Tuning an antibody against a rhodanese domain

The target is a rhodanese domain-containing protein from jawed vertebrates: MADCLILNVFCVDSEVSYKQLKTMFPSSSIQLFDVRNPDEFEAGHIPGSTNVPLGELQEALRLSSDQFKQRFGVRAPHKEDSSIVVYCQRGRRSATALDIMWALGFSRARHYAGGYSDWVQREEQ

The starting binder is an antibody Fv: VH: QITLKESGPTLVKPTQTLTLTCTVSGFSVTKYSIHWIRQPPGKALEWLGVIYQKDSTRYNAAFMSRLTITKDNSKNQVVLTMNNMDPVDTATYYCARKSPDPNGLDYWGQGTLVTVSS VL: DIQMTQSPSSLSASVGDRVTITCKASQDIYDELAWYQQKPGKAPKLLIYDNDERATGVPDRFSGSGYGTDFTFTISSLQPEDIATYFCQQSLSRSTTFGQGTKLEIK

Here is the predicted structure of the unmutated complex.
Amino acid sequence: MADCLILNVFCVDSEVSYKQLKTMFPSSSIQLFDVRNPDEFEAGHIPGSTNVPLGELQEALRLSSDQFKQRFGVRAPHKEDSSIVVYCQRGRRSATALDIMWALGFSRARHYAGGYSDWVQREEQ
Amino acid sequence: QITLKESGPTLVKPTQTLTLTCTVSGFSVTKYSIHWIRQPPGKALEWLGVIYQKDSTRYNAAFMSRLTITKDNSKNQVVLTMNNMDPVDTATYYCARKSPDPNGLDYWGQGTLVTVSS
Amino acid sequence: DIQMTQSPSSLSASVGDRVTITCKASQDIYDELAWYQQKPGKAPKLLIYDNDERATGVPDRFSGSGYGTDFTFTISSLQPEDIATYFCQQSLSRSTTFGQGTKLEIK
Repeated sequence: MADCLILNVFCVDSEVSYKQLKTMFPSSSIQLFDVRNPDEFEAGHIPGSTNVPLGELQEALRLSSDQFKQRFGVRAPHKEDSSIVVYCQRGRRSATALDIMWALGFSRARHYAGGYSDWVQREEQ
Repeated sequence: QITLKESGPTLVKPTQTLTLTCTVSGFSVTKYSIHWIRQPPGKALEWLGVIYQKDSTRYNAAFMSRLTITKDNSKNQVVLTMNNMDPVDTATYYCARKSPDPNGLDYWGQGTLVTVSS
Repeated sequence: DIQMTQSPSSLSASVGDRVTITCKASQDIYDELAWYQQKPGKAPKLLIYDNDERATGVPDRFSGSGYGTDFTFTISSLQPEDIATYFCQQSLSRSTTFGQGTKLEIK
């Protein structure tokens, strides 16, 4: 469900659909994080995603930009970035990841709620 | 049919090295991670470590100085090596597969009891 | 490491009873918890993953609930074949850990 700030007269949509995600891929600016555990990621993942397991997410986001790049091989997200998308298998872990990210000030982070299960199903069509 | 089977010695003397092989069928060790877990008689399950699909490993800190997990993709086998065995290491040793859906250890081997005594 | 503490350590109940087992984590693990059943002489069997999702083929009398540090496993109506030891496992950390187990017996 999208969060609406009635006092501010606009809504912040917390979800990204499969179709929206596909339109983001031509852009190299998307920051796509898979918050599943490494064995899940290595079994198959969305191309271009980086594995930041849920249990490491808070620690990872508190790293300096250089430390994050060193550990994950991609640039660190900035708190004002609008290109941050997280996902997991079916959307529950990624919803938790959003709560963590919003609490840390990454207010524009969104999640692909259908997760890897939806991705695989849609890519097979 | 998905199966895992542990094989190796059932009796080991103190200070010797234990080598156990997990042979899997019905899936590839290149597609699923394999975990090793042990259970001393009448006690809790104790996770030992994991080897991931691309051969990286992670070990329980209590064992990492004497534990090695390796993999032979062509034989569909995972090998546990544990140095300097002690009678407290007497346990049933299991290999298990981790699945992304369901998110858990969904298939286990039957286990092999390893006794460490003089 | 994240410590998982189960209670009770053993439990006797009658067929048809509602059975409740608890598991406490030493730190917040959100909903990253699994429950396993282990019958004597057998390997553990996955029953519940992600706190409240039943694995394929698991009867609906088995359920899990909780969030954060406090978790509950419930058998709504105990059957004779449910005699086993039950373990929780946190799946948040790469260094996963198990509870010490709860042995369930029929009165």

The site has an acidic stretch (D39, E40, E42), a cluster of arginines (R90, R92, R93) and a hydrophobic patch around L54. The heavy chain faces mainly the acids, and the light chain the rest. Binder residues carry H: or L: for their chain and are numbered sequentially along it, while target residues have no prefix. All structures and outcomes here are computed, not measured. Each round starts from the best design so far, called the reference.

What does H:Q53T do, replacing a glutamine that hydrogen-bonds with and lies against D39 and E42? It is predicted to diminish binding sharply. No reliable pose emerges, so the cause is uncertain, though the shorter threonine may not make up for those contacts in this setting.

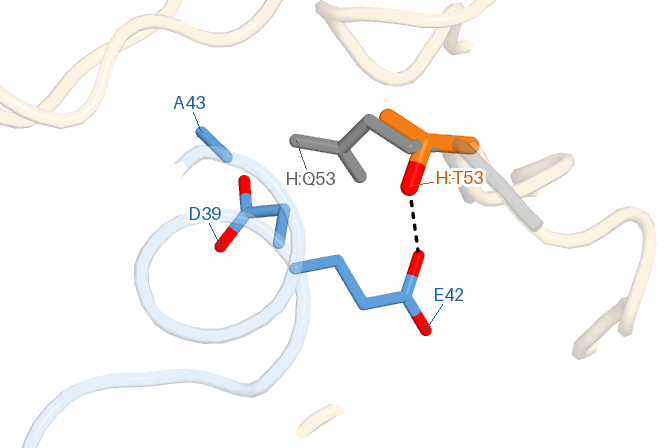
H:Q53T near D39, E42 and A43, with the old side chain gray, the new one orange and target residues blue. Throughout, dashed lines are the polar contacts of just the one model drawn; a bond that most other predictions lack is treated as absent in the text.

What about L:E32Q with L:R94E, where the glutamate rests on L54 and R93, and the arginine touches P38 and pairs with E56? Predicted affinity increases, and this becomes the reference. L:Q32 keeps R93 and L:E94 keeps P38, but the E56 salt bridge goes, as does a hydrogen bond from H:S33 to D39. These contacts do not explain the gain.

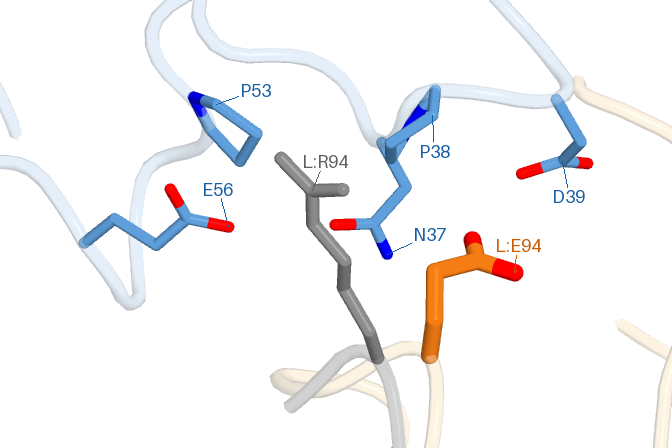
L:R94E beside N37, P38, D39 and E56.

H:K54 lies against E42 and bonds to it through its backbone, while L:L92 covers L54 and G55. How do H:K54Q and L:L92F fare together? The design is a far poorer predicted binder, with no dependable pose. The phenylalanine may be too bulky, but neither substitution is tested alone.

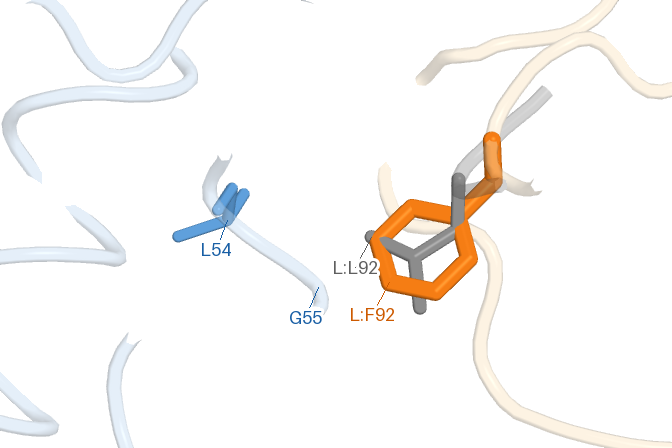
L:L92F beside L54 and G55.

What if L:L92S puts a small polar residue over L54 and G55 instead? The modelled interaction gets weaker. Serine only grazes N37, L:Y30 leaves I100, and H:Q53 and H:K54 lose hydrogen bonds. Leucine's fit on the hydrophobic patch probably steadies both chains.

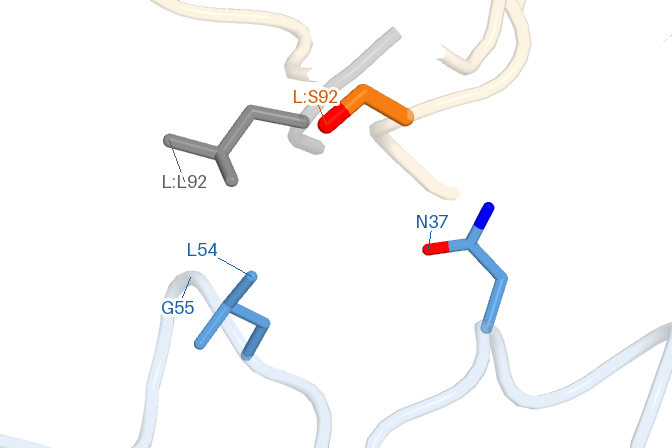
L:L92S with N37, L54 and G55.

L:D50 only brushes R92 in the current reference. What follows from L:D50P? Predicted affinity holds level, and the reference stays. Proline brushes R92 too, and H:S33 regains its bond to D39. The aspartate seems to contribute little at this stage.

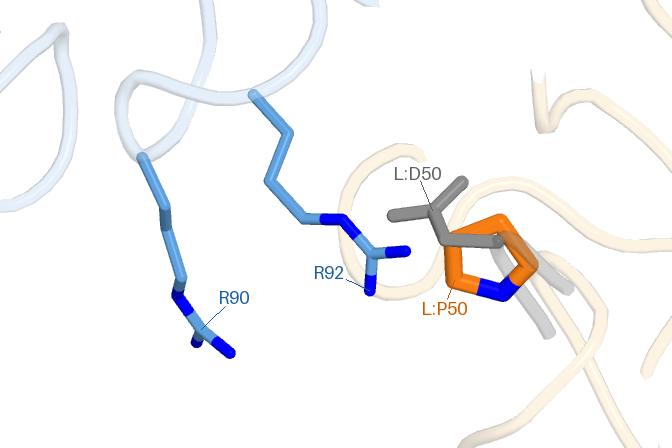
L:D50P near R90 and R92.

How does H:P100T affect a position that sits against E40? It is predicted to boost binding and is carried forward. Threonine retains E40 and also reaches Q89. A small polar side chain plausibly suits these polar neighbours, and removing proline may let the loop settle.

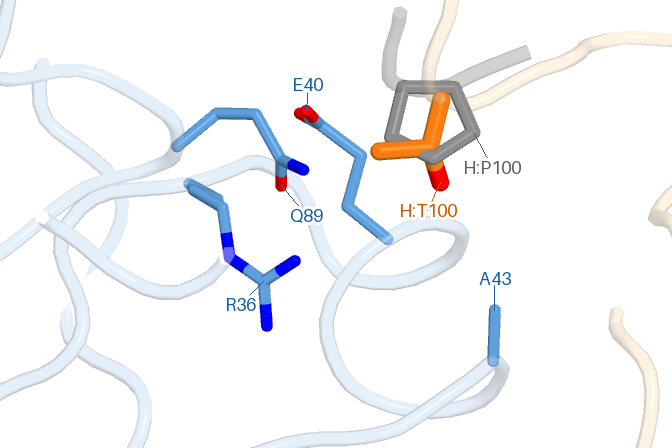
H:P100T among R36, E40, A43 and Q89.

The backbone of L:D50 now bonds to R92, and L:L92 still covers L54 and G55. What comes of L:D50E with L:L92S? Predicted affinity decreases steeply. The glutamate pairs with R90 but approaches the like-charged E40, the serine again abandons the patch, and H:Y52 loses P38 and E42. Repulsion may compound the cost of removing leucine.

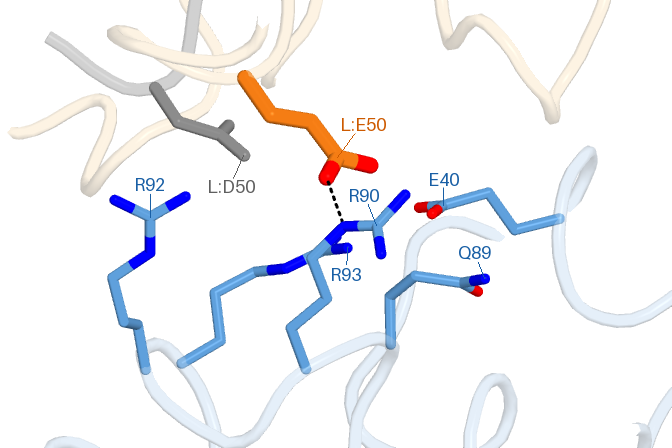
L:D50E among E40, R90, R92 and R93.

What happens with H:Y52R and H:Q53T, where tyrosine spans P38, D39 and E42, and glutamine bonds with D39 and E42? The result is a better predicted binder and the new reference. Arginine covers the same residues, while threonine bonds to the backbone of E42 and A43. H:S33 and H:H35 gain hydrogen bonds to D39, and the H:D55 backbone bonds to E42. Since H:Q53T alone does badly in the first round, its value probably depends on the neighbouring arginine, whose charge suits this acidic stretch.

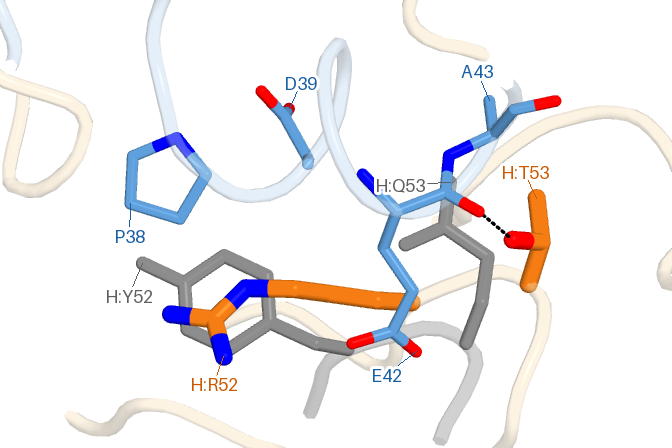
H:Y52R and H:Q53T with P38, D39, E42 and A43.

L:D31 pairs with R92, and L:E94 now lies along N37, P38 and D39, bonding to the D39 backbone despite their shared charge. What do L:D31S and L:E94S do? They are predicted to diminish binding. The serines scarcely reach the target, and the bonds from H:S33, H:H35 and H:D55 disappear. Either acid, or both, may help hold the binder in position.

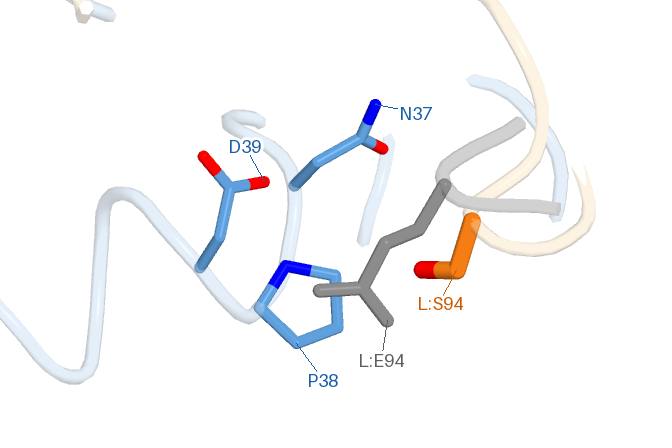
L:E94S beside N37, P38 and D39.

How about H:K54H with L:D52Q, changing a lysine against E42 and an aspartate paired with R92? Predicted binding is about the same, so neither is kept. Histidine preserves the E42 contacts and adds a bond to its backbone. Glutamine gives up the salt bridge, but L:D50 switches its own from R90 to R92, which may compensate.

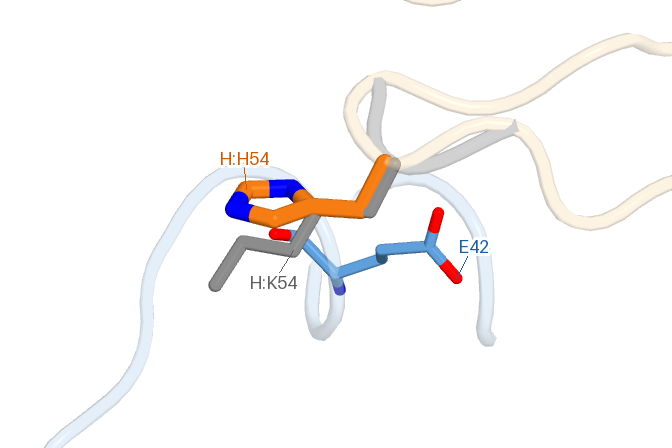
H:K54H next to E42.

H:D55 bonds to E42 through its own backbone. What is the effect of H:D55N? The modelled interaction is essentially unchanged, and the reference stands. Asparagine makes the same bond, which presumably depends little on the side chain.

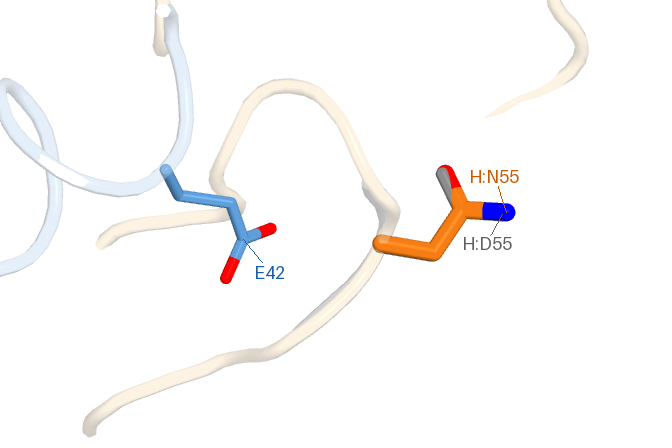
H:D55N next to E42.

And L:S93R, at a serine that hardly meets N37? Predicted affinity stays roughly where it is, and serine remains. Arginine reaches the G55 backbone with a hydrogen bond, a gain perhaps offset by the cost of restraining a long, flexible side chain.

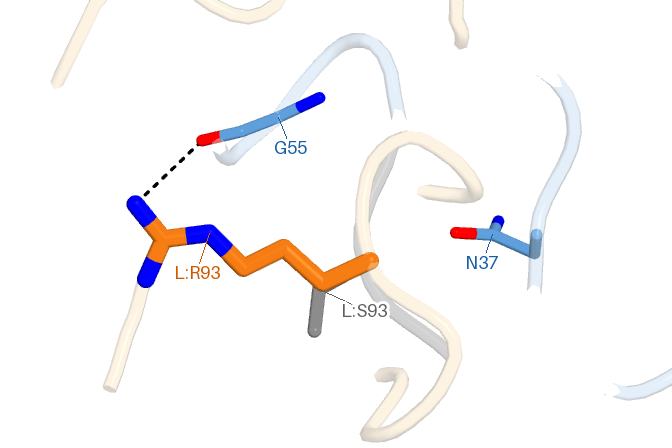
L:S93R near N37 and G55.

H:R52 spans P38, D39 and E42, while H:N103 skims E40 and R93. Where do H:R52N and H:N103R lead? The modelled interaction gets much weaker. H:N52 keeps only a bond to E42, and H:S33, H:H35 and H:T53 lose hydrogen bonds. H:R103 pairs with E40 but sits close to the positive R93. Lost packing and repulsion could both contribute.

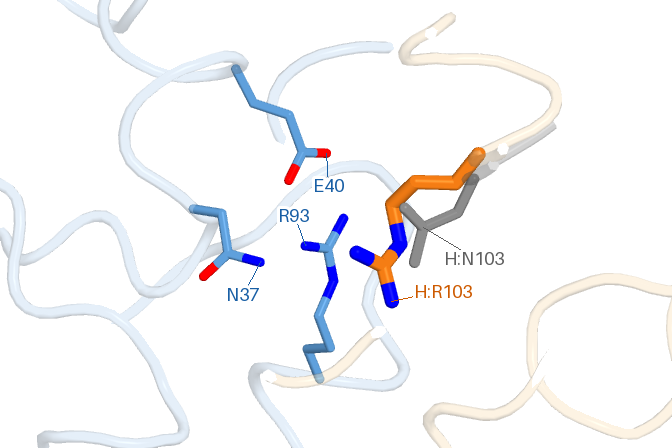
H:N103R among N37, E40 and R93.

What of H:T100F with H:D101M, where threonine meets E40 and Q89, and aspartate now only grazes R90? This is a comparable predicted binder and is not adopted. Phenylalanine contacts A43, Q89 and Y116, and methionine lies along Q89 and R90. The added packing may merely balance the loss of E40.

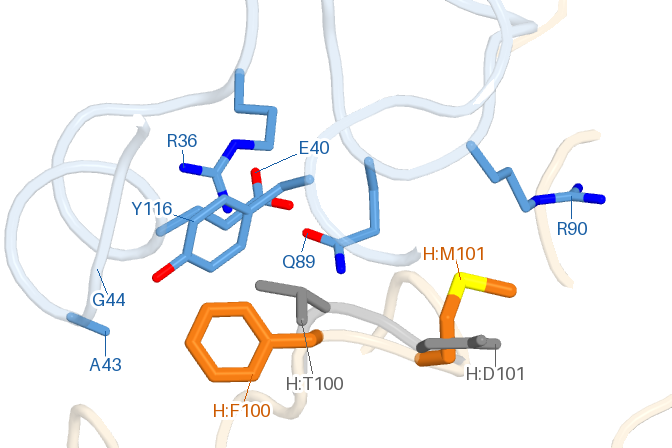
H:T100F and H:D101M with E40, A43, Q89, R90 and Y116.

How do H:R52K and L:S91N fare, replacing the arginine across P38, D39 and E42 and a serine whose backbone bonds to N37? Predicted affinity decreases. L:N91 keeps that bond, but lysine finds no lasting contact, the binder shifts, and heavy-chain bonds to D39 and E42 are lost. This suggests that positive charge alone is insufficient at H:52.

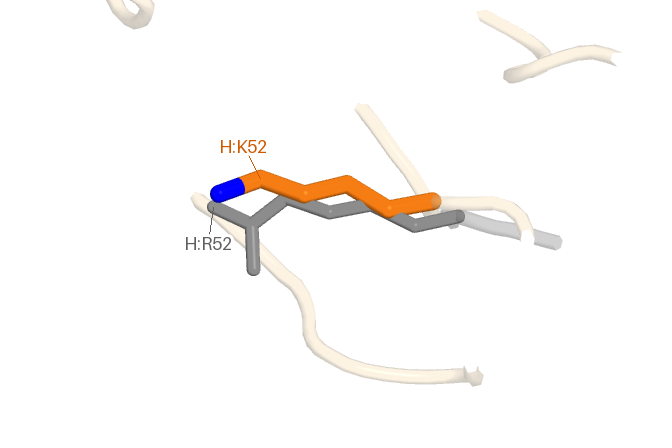
H:R52K, with the old binder overlaid on the new pose and no target residue near enough to draw.

What if H:R52Y replaces that same arginine while H:K98V replaces a lysine paired with D39? The design is a much poorer predicted binder. Tyrosine covers the same residues and valine touches D39, but the salt bridge and the H:S33 bond are gone, and H:T53 leaves A43. Stripping positive charge from beside the acidic stretch is a likely cause.

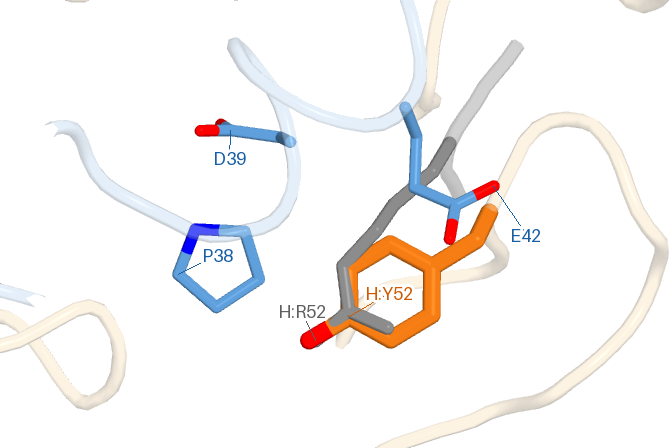
H:R52Y with P38, D39 and E42.

H:K54 rests on E42, and the framework residue L:Y49 lightly touches R90. What do H:K54Y and L:Y49W bring? Predicted binding barely moves, and neither is retained. Tyrosine keeps the backbone bond and packing at E42, while tryptophan leans on R90, apparently adding little.

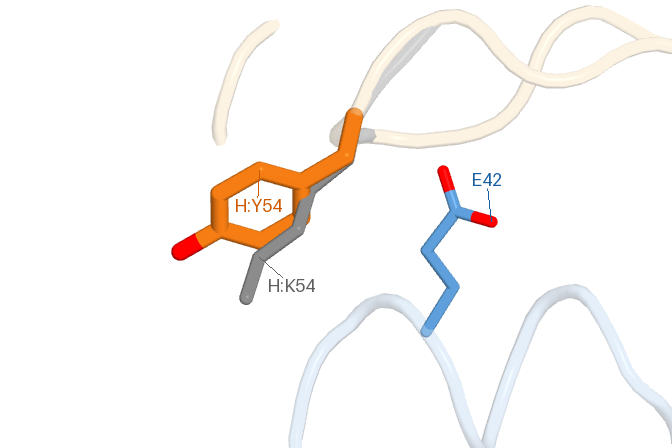
H:K54Y next to E42.

The best design carries H:Y52R, H:Q53T, H:P100T, L:E32Q and L:R94E. It is a far better predicted binder than the start, with a confidently modelled interface: VH: QITLKESGPTLVKPTQTLTLTCTVSGFSVTKYSIHWIRQPPGKALEWLGVIRTKDSTRYNAAFMSRLTITKDNSKNQVVLTMNNMDPVDTATYYCARKSTDPNGLDYWGQGTLVTVSS VL: DIQMTQSPSSLSASVGDRVTITCKASQDIYDQLAWYQQKPGKAPKLLIYDNDERATGVPDRFSGSGYGTDFTFTISSLQPEDIATYFCQQSLSESTTFGQGTKLEIK

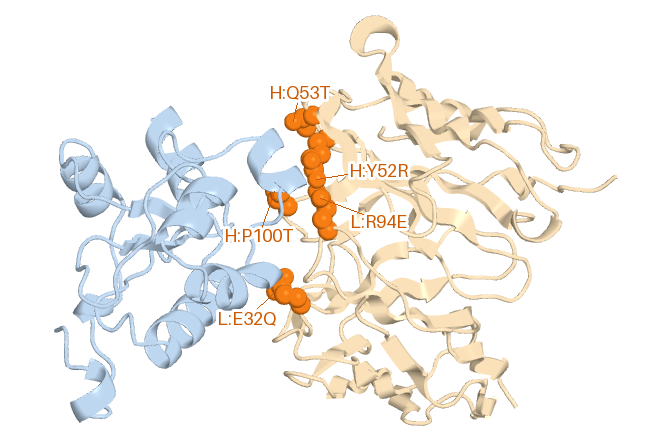
The final complex, with the target pale blue, the binder pale orange and side chains that differ from the start as orange spheres.

What does this target want from a binder? At the acidic stretch, the predictions favor arginine at H:52 together with threonine at H:53, lysine at H:98, and hydrogen-bond donors at H:33 and H:35 facing D39. Threonine is preferred to proline at H:100. H:54 and H:55 bond through their backbones and appear to tolerate some variation.

On the light chain, the predictions favor leucine at L:92, which shares the hydrophobic patch with L:Y30, and the combination of L:Q32 and L:E94. Acids at L:31, L:50, L:52 and L:53 meet the target's arginines, though those at L:50 and L:52 seem individually replaceable. The predictions argue against serine at L:92, threonine at H:53 without its neighbouring arginine, and combinations that remove positive charge near D39 or add a salt bridge at the price of a nearby like charge.